The starting design was a 116-residue nanobody against a MutT/nudix family protein from Caulobacter, modelled with all three CDRs on the target.

Target: MTEEAQRPRVGCGAAILDAQGRLLLVKRVKAPEADHWGVPGGKLDWGEAARTCAEREIHEELGVRITAGRVLAVTDMVADDYHWVAITYAVESFEGEPLIQEAHALHEWGWFALDALPSPLTAATRDAVAALGAMLPLP

Starting nanobody: QLQLVESGGGLVQAGGSMRLSCAASGTISNYIMGWHRQAPGKQRELVAKIFSDLTDYDDSVKGRFTISRDNTKNTVYLQMNSLKVEDTAVYYCAAHSIARPDQEYWGQGTQVTVSS

This is the structural model for those sequences.
């Protein structure tokens, strides 16, 4: 087993809401969780802060500039053949219209009402949605 | 900075209905929007809140009050039916940021008076 096969990877993404309160989701092409709908984001680079990673990846994927806020969720994805930690941020604001930046990227995307989310969702997205819902109950 | 302006308050007889409006100066999608009320001599209490398509209510108003939003107008509403004298209070609109927990904004309030 190689040293790289035993290292955790970090994913960084964000829950972006439009003016109608719909969540921006992209359909994943690559494993893990291929063909799942998830919040946009990507892999943390060496020397990069997680917040910067979320902001950079979303801009690269969709041309949208977010202002990330607090962490909504940290999701552990542990199996025999992979170990990921996904960090999902709340978004204070964003600028720009989502547009696939590369034709060859082949991402599907859309805005979805929180009561009508597509299936299946990534684990990180399920955790982020649960965190958003938990903000509602009266004490 | 988000600014909130309430309107629609006034005098109503018990059993009547009234609709409050809260106009926001900007996009409200990243805020939990809520209505609070403060009766004379009492602490301010949460009445209803809405985030996206999710709503929640204090038990004292369930089935009588409905919170809703119009995203094209950045406006939140409180429809109050079957009003009781106990509903007499100043009603405040509030916005709480989901992204920055220390950010909250409040309107100036609108008086609702329910007479018997």
């Amino acid at each position: 087993m190689t040293e790289e096969a035993q290292r955790p990877r970090v994913g960084c993404g964000a829950a972006i809401l439009d003016a109608q309160g719909r969540l921006l989701l992209v359909k994943r092409v690559k494993a893990p969780e291929a063909d799942h709908w998830g919040v946009p984001g990507g892999k943390l680079d060496w020397g990069e802060a997680a917040r910067t990673c979320a902001e950079r990846e979303i801009h690269e994927e969709l041309g949208v500039r977010i202002t990330a806020g607090r962490v909504l969720a940290v999701t552990d994805m542990v199996a025999d053949d992979y170990h990921w930690v996904a960090i999902t941020y709340a978004v204070e604001s964003f600028e720009g219209e989502p547009l696939i930046q590369e034709a060859h990227a082949l991402h599907e995307w859309g805005w979805f009402a929180l009561d009508a989310l597509p299936s299946p969702l990534t684990a990180a997205t399920r955790d982020a949605v649960a965190a958003l819902g938990a903000m509602l109950p009266l004490p | 900075q988000l600014q909130l302006v309430e309107s629609g308050g006034g005098l109503v007889q018990a059993g009547g209905s009234m609709r409050l409006s809260c106009a926001a100066s900007g996009t409200i999608s990243n805020y939990i929007m809520g209505w609070h009320r403060q009766a004379p001599g009492k602490q301010r209490e949460l009445v209803a809140k809405i985030f996206s398509d999710l709503t929640d209510y204090d038990d004292s108003v369930k089935g009588r009050f409905t919170i809703s939003r119009d995203n094209t107008k950045n406006t939140v509403y409180l429809q109050m039916n079957s009003l009781k004298v106990e509903d007499t209070a100043v009603y405040y609109c509030a916005a709480h940021s989901i992204a920055r927990p220390d950010q909250e904004y409040w309107g100036q309030g609108t008086q609702v008076t329910v007479s018997s």

Nothing was measured at the bench: the structures were predicted, and each effect was judged by computation. Numbering runs sequentially along each chain and follows no antibody scheme.

CDR1 lay against the target loop carrying D18 and A19. In CDR2, F51 sat on a hydrophobic patch formed by target L17, L114, L132 and L136, while K49 hydrogen bonded to the target backbone from M135 to P137. CDR3 ran alongside the target strand carrying R70, and its R100 formed a salt bridge with target E92. Each mutant was made from the best design so far, the parent sequence, and compared with it.

## Mutant 1: T27L and D56L

After T27L and D56L, the predicted interface was about as stable as before. Binder L27 rested on target A19, as the threonine had. Position 56 traded a hydrogen bond to the target L138 backbone for packing on L136, and binder K49 picked up that backbone, which may have offset the loss. Neither mutation was kept.

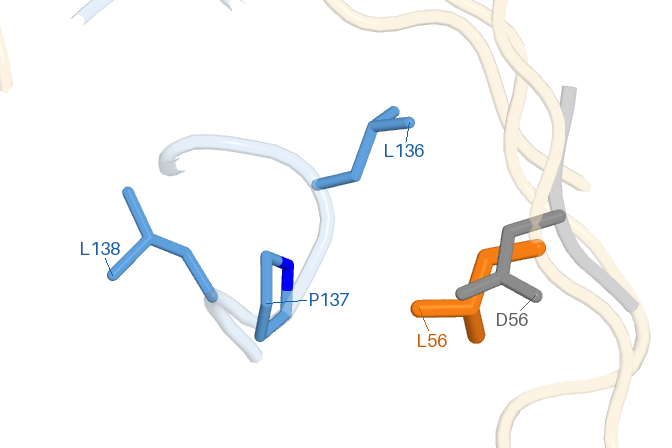
D56L beside target L136, P137 and L138, with the old side chain gray, the new one orange and target residues blue. Each close-up shows one of several predicted models, with close polar atoms joined by dashes; the text counts only contacts that most of the models share.

## Mutant 2: D58G and I98Q

With D58G and I98Q, the nanobody was predicted to bind far worse than the parent sequence. No reliable pose emerged, and the pair was dropped. Binder D58 had only grazed target L138, whereas I98 had packed against target M135. A polar glutamine may suit that greasy spot poorly, though the glycine could also have loosened CDR2.

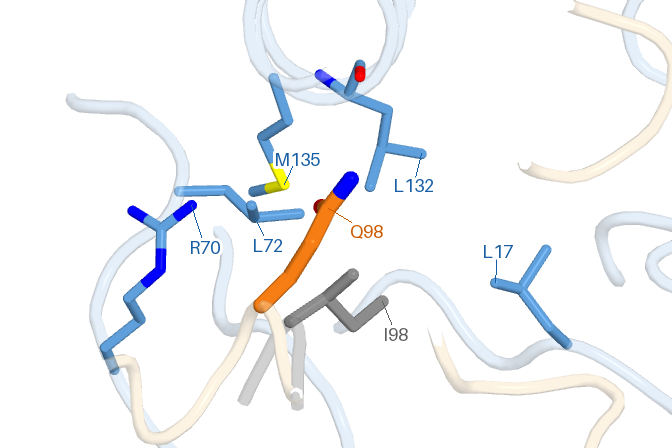
I98Q, laid onto the parent's pose, near target L17, R70 and M135.

## Mutant 3: D53V and L54G

With D53V and L54G applied, predicted binding fell sharply, and both were discarded. Binder D53 had lain against target D115, and binder L54 against target L136. The mutant could not be placed with confidence. Losing the leucine's hydrophobic contact is a plausible cause, but the two effects cannot be separated.

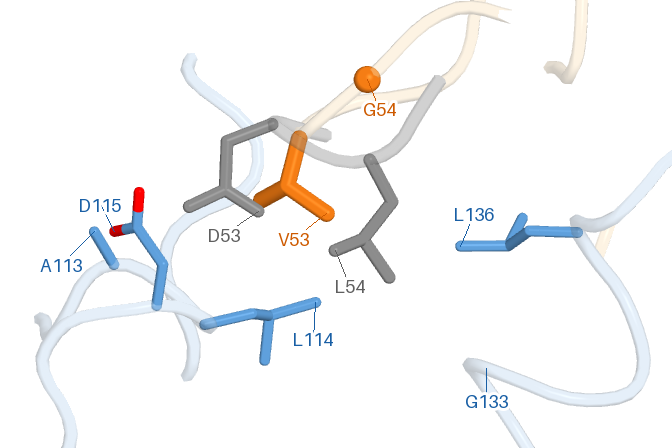
D53V and L54G near target L114, D115 and L136.

## Mutant 4: S29F

The computed effect of S29F was a reduction in binding, so serine stayed. It had hydrogen bonded to the backbone of target D18. The ring instead lay across target L17, D18 and A19, and binder T27 lost its contact with target A19. The extra bulk probably shifted CDR1 on this loop.

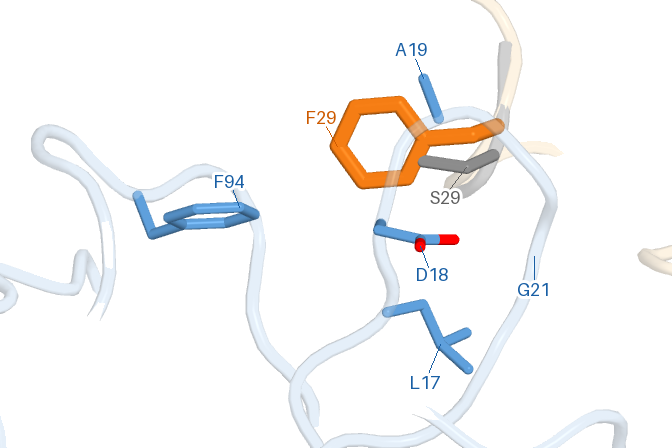
S29F against target L17, D18 and A19.

## Mutant 5: A99K and R100H

The modelled interface after A99K and R100H was far less stable, with no convincing pose, and the pair was rejected. Binder A99 had nestled against target A90, V91 and E92 while bonding backbone to backbone with target R70. Lysine may not fit there, and a shorter, mostly neutral histidine would replace the arginine's salt bridge poorly.

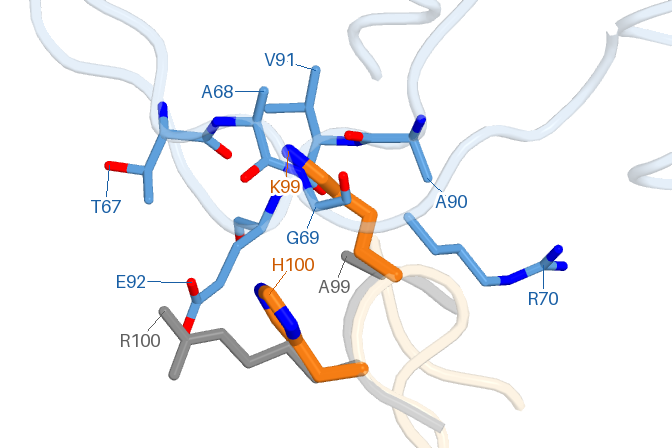
A99K and R100H, laid onto the parent's pose, near target R70, A90, V91 and E92.

## Mutant 6: D58M

The D58M mutant was predicted to bind about as well as the parent sequence and was not kept. The aspartate had just reached target L138, and methionine found no lasting partner. This peripheral position apparently did not need its charge.

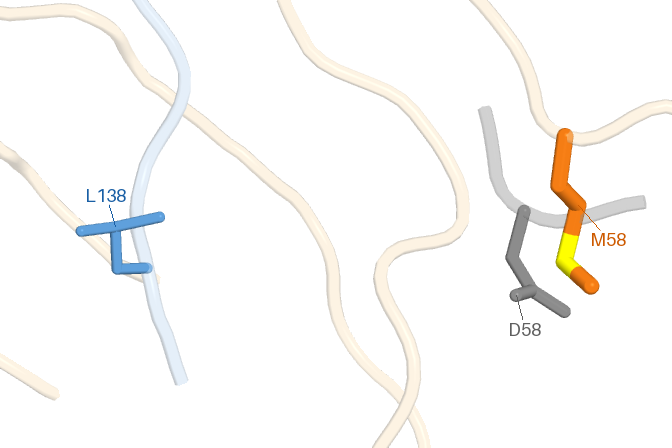
D58M near target L138.

## Mutant 7: D53S and D56N

With D53S and D56N, predicted binding was enhanced, and this became the parent sequence. Binder D53 had held a negative charge next to target D115, and serine replaced that likely repulsion with a hydrogen bond. Position 56 gave up its bond to the target L138 backbone and packed on L136. Charge relief is the more natural explanation, although neither mutation was tested alone.

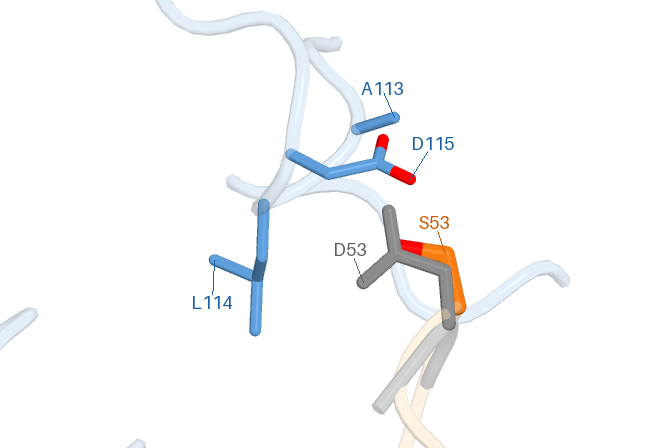
D53S beside target A113, L114 and D115.

## Mutant 8: N56W and A99W

The effect of N56W and A99W was a large reduction in computed binding, and neither was retained. There was no dependable pose to inspect. Tryptophan seems too large for the alanine's place against target A90, V91 and E92, but the other new ring, near target L136, may have contributed.

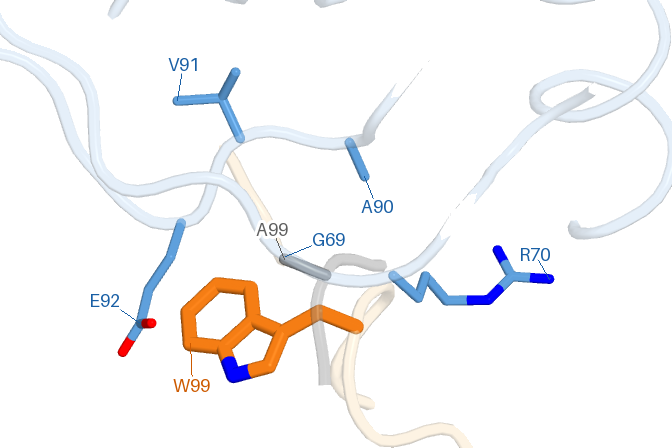
A99W near target R70, A90, V91 and E92.

## Mutant 9: S29G and T55Y

After S29G and T55Y, the interface was predicted to be more stable, and both were carried forward. Glycine lost the serine's hydrogen bond to target D18, and position 55 only brushed target L136 before and after. Binder T27 regained target A19, and binder R69 moved its hydrogen bond from the backbone of target Q20 to that of A19. CDR1 may have settled more comfortably, but the contacts do not clearly explain the gain.

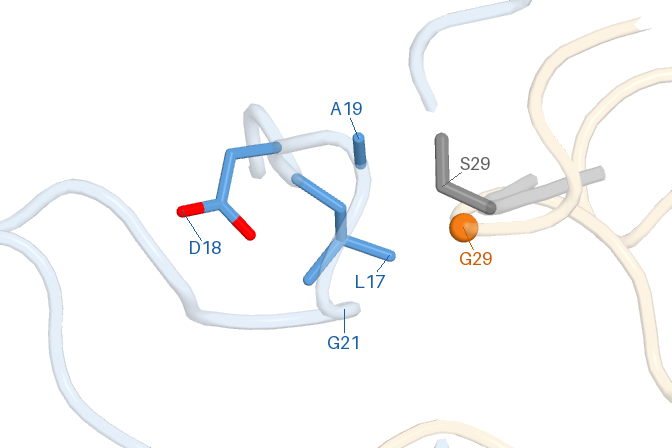
S29G beside target L17, D18, A19 and G21.

## Mutant 10: S52G

The S52G mutant was predicted to bind better than the parent sequence and replaced it. Serine had hydrogen bonded to the target G21 backbone and touched L114, while glycine merely skimmed target Q20 and G21. Contacts alone do not account for this result. Glycine may have allowed a more relaxed CDR2 turn.

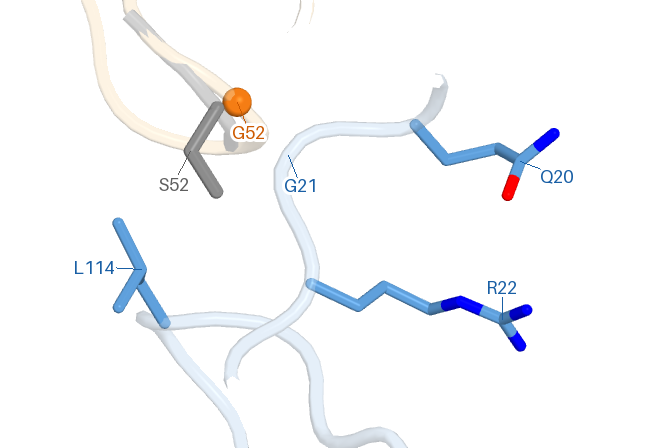
S52G near target Q20, G21 and L114.

## Mutant 11: N30F

With N30F applied, modelled binding was reduced, so asparagine stayed. It had been hydrogen bonding to the backbone of target V91 and E92, which a phenyl ring cannot do. The ring lay on target D18 and F94 instead, and binder L46 and K49 lost contacts near the target's C-terminus. The new packing apparently did not repay these losses.

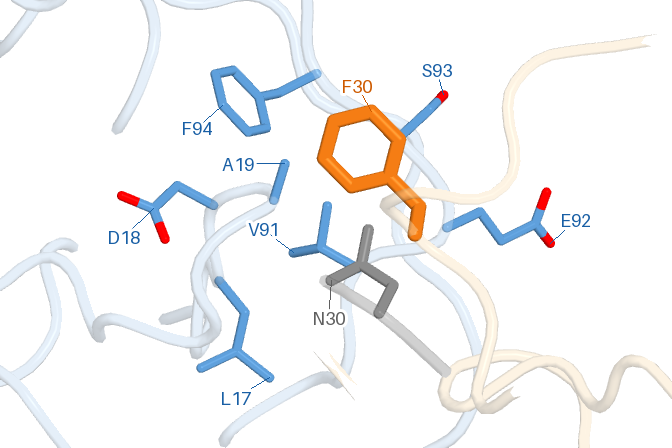
N30F among target D18, V91, E92 and F94.

## Mutant 12: F51L

The predicted effect of F51L was an improvement in binding, and it joined the parent sequence. Phenylalanine had been touching target L17, L114 and L132. Leucine covered target L114, L132 and L136, while binder I98 now reached target L17. The smaller, branched side chain probably fitted better among these leucines.

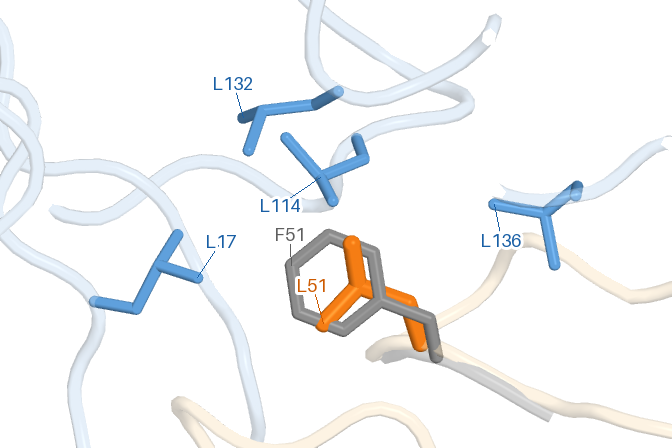
F51L among target L17, L114, L132 and L136.

## Mutant 13: G52D and L54N

The computed interface after G52D and L54N was far less stable, its pose was uncertain, and both were dropped. Binder L54 had spanned target L114, D115 and L136, a largely nonpolar surface ill suited to asparagine. Aspartate also returned bulk and negative charge to the turn near target D115. Either could have been responsible.

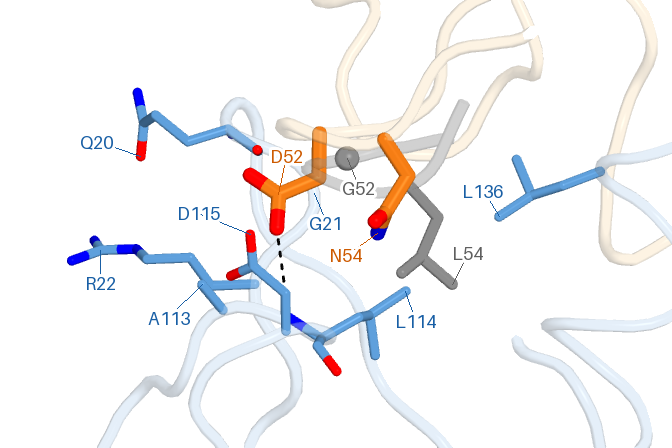
G52D and L54N near target G21, L114, D115 and L136.

## Mutant 14: K49Y

The K49Y mutant was predicted to bind about as well as the parent sequence, and lysine was retained. Tyrosine gave up the hydrogen bonds to the backbone of target M135 and P137 but lay along L136, P137 and L138. With several neighbouring contacts also rearranged, packing seems to have compensated for the lost bonds.

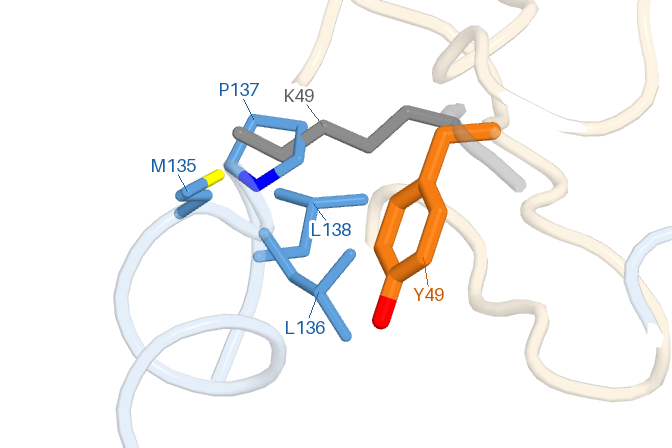
K49Y along target M135, L136, P137 and L138.

## Mutant 15: Y55V

With Y55V, expected binding was maintained, and the parent sequence stood. Both side chains made only glancing contact with target L136. The aromatic ring therefore looked dispensable, which hints, without proving it, that S29G mattered more in mutant 9.

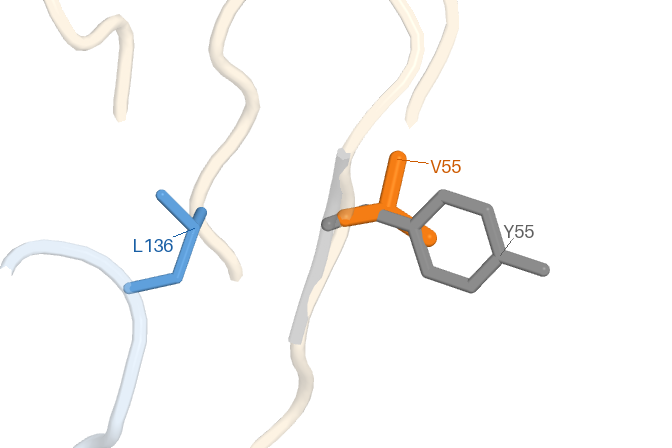
Y55V near target L136.

## Mutant 16: I32V

The effect of I32V on predicted binding was neutral, and it was not adopted. Valine still reached target M135, although binder K49 lost its packing against target L138. The extra carbon of isoleucine seemed to add little.

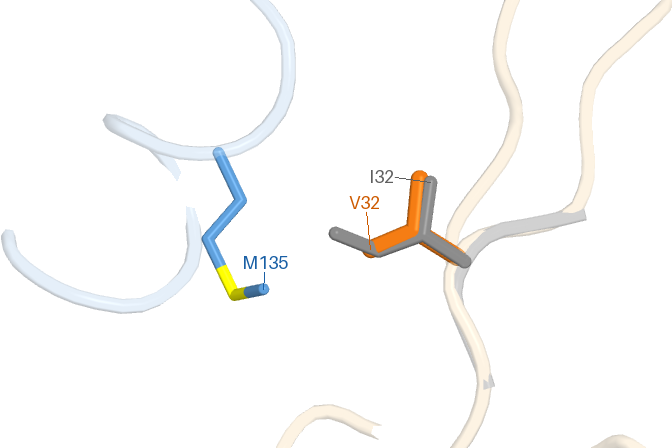
I32V against target M135.

## Mutant 17: A99M

After A99M, the modelled interface was far less stable, so alanine stayed. Methionine touched target G69 and E92, but the backbone bond to target R70 and the packing on A90 and V91 were gone. Binder R100 also stopped packing against target E92. A longer side chain probably pushed CDR3 off the strands, consistent with the earlier mutants carrying lysine or tryptophan here.

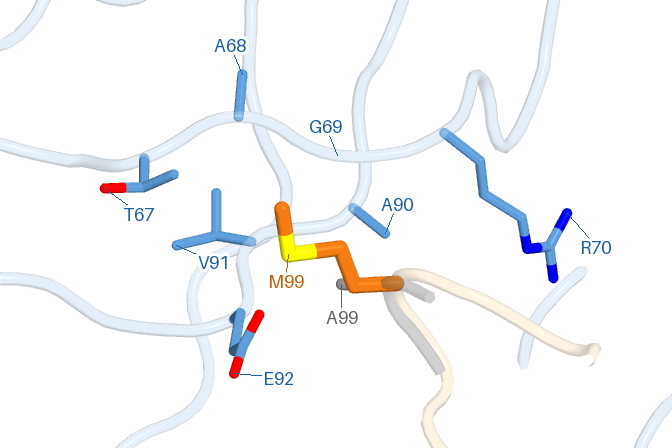
A99M near target G69, R70, A90, V91 and E92.

## Mutant 18: I98V

The I98V mutant was predicted to bind about as well as the parent sequence and was not kept. Valine preserved the backbone hydrogen bond to target R70 and the contact with M135, while binder N30 took over the contact with target L17. A smaller hydrophobic residue apparently sufficed.

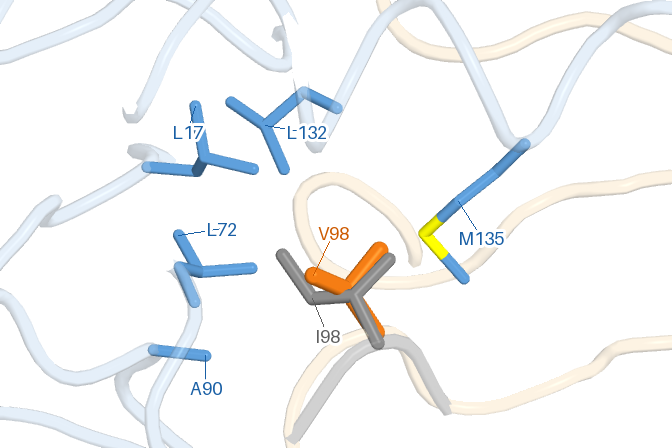
I98V near target L17, L132 and M135.

## The final design

The best design was mutant 12, carrying S29G, F51L, S52G, D53S, T55Y and D56N. It was predicted to bind far better than the starting nanobody, with a confidently modelled interface.

Final nanobody: QLQLVESGGGLVQAGGSMRLSCAASGTIGNYIMGWHRQAPGKQRELVAKILGSLYNYDDSVKGRFTISRDNTKNTVYLQMNSLKVEDTAVYYCAAHSIARPDQEYWGQGTQVTVSS

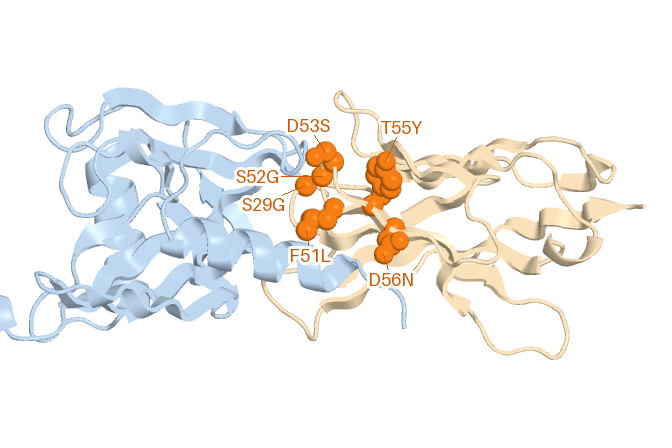
The final complex, with the target pale blue, the binder pale orange and side chains that differ from the start as orange spheres.

## What this target wants

The predictions favored aliphatic side chains on the hydrophobic surface of target L17, L114, L132, M135 and L136. The binder supplied leucine at 51 and 54, and either isoleucine or valine served at 32 and 98.

Around that core, they favored polar anchors: binder N30 on the backbone of target V91 and E92, a neutral hydrogen bonding residue at 53 facing target D115, and binder R100 paired with target E92. Glycine was preferred at binder position 52 and probably at 29. Binder positions 27, 49, 55 and 56 looked more forgiving, and 58 accepted methionine.

The clearest thing to avoid was bulk at binder position 99, where alanine let the backbone pair with target R70. The predictions also disfavored phenylalanine at 29 or 30. On the weaker evidence of paired mutations, they argued against acidic residues at 52 or 53, and against giving up the hydrophobic side chains at 54 and 98.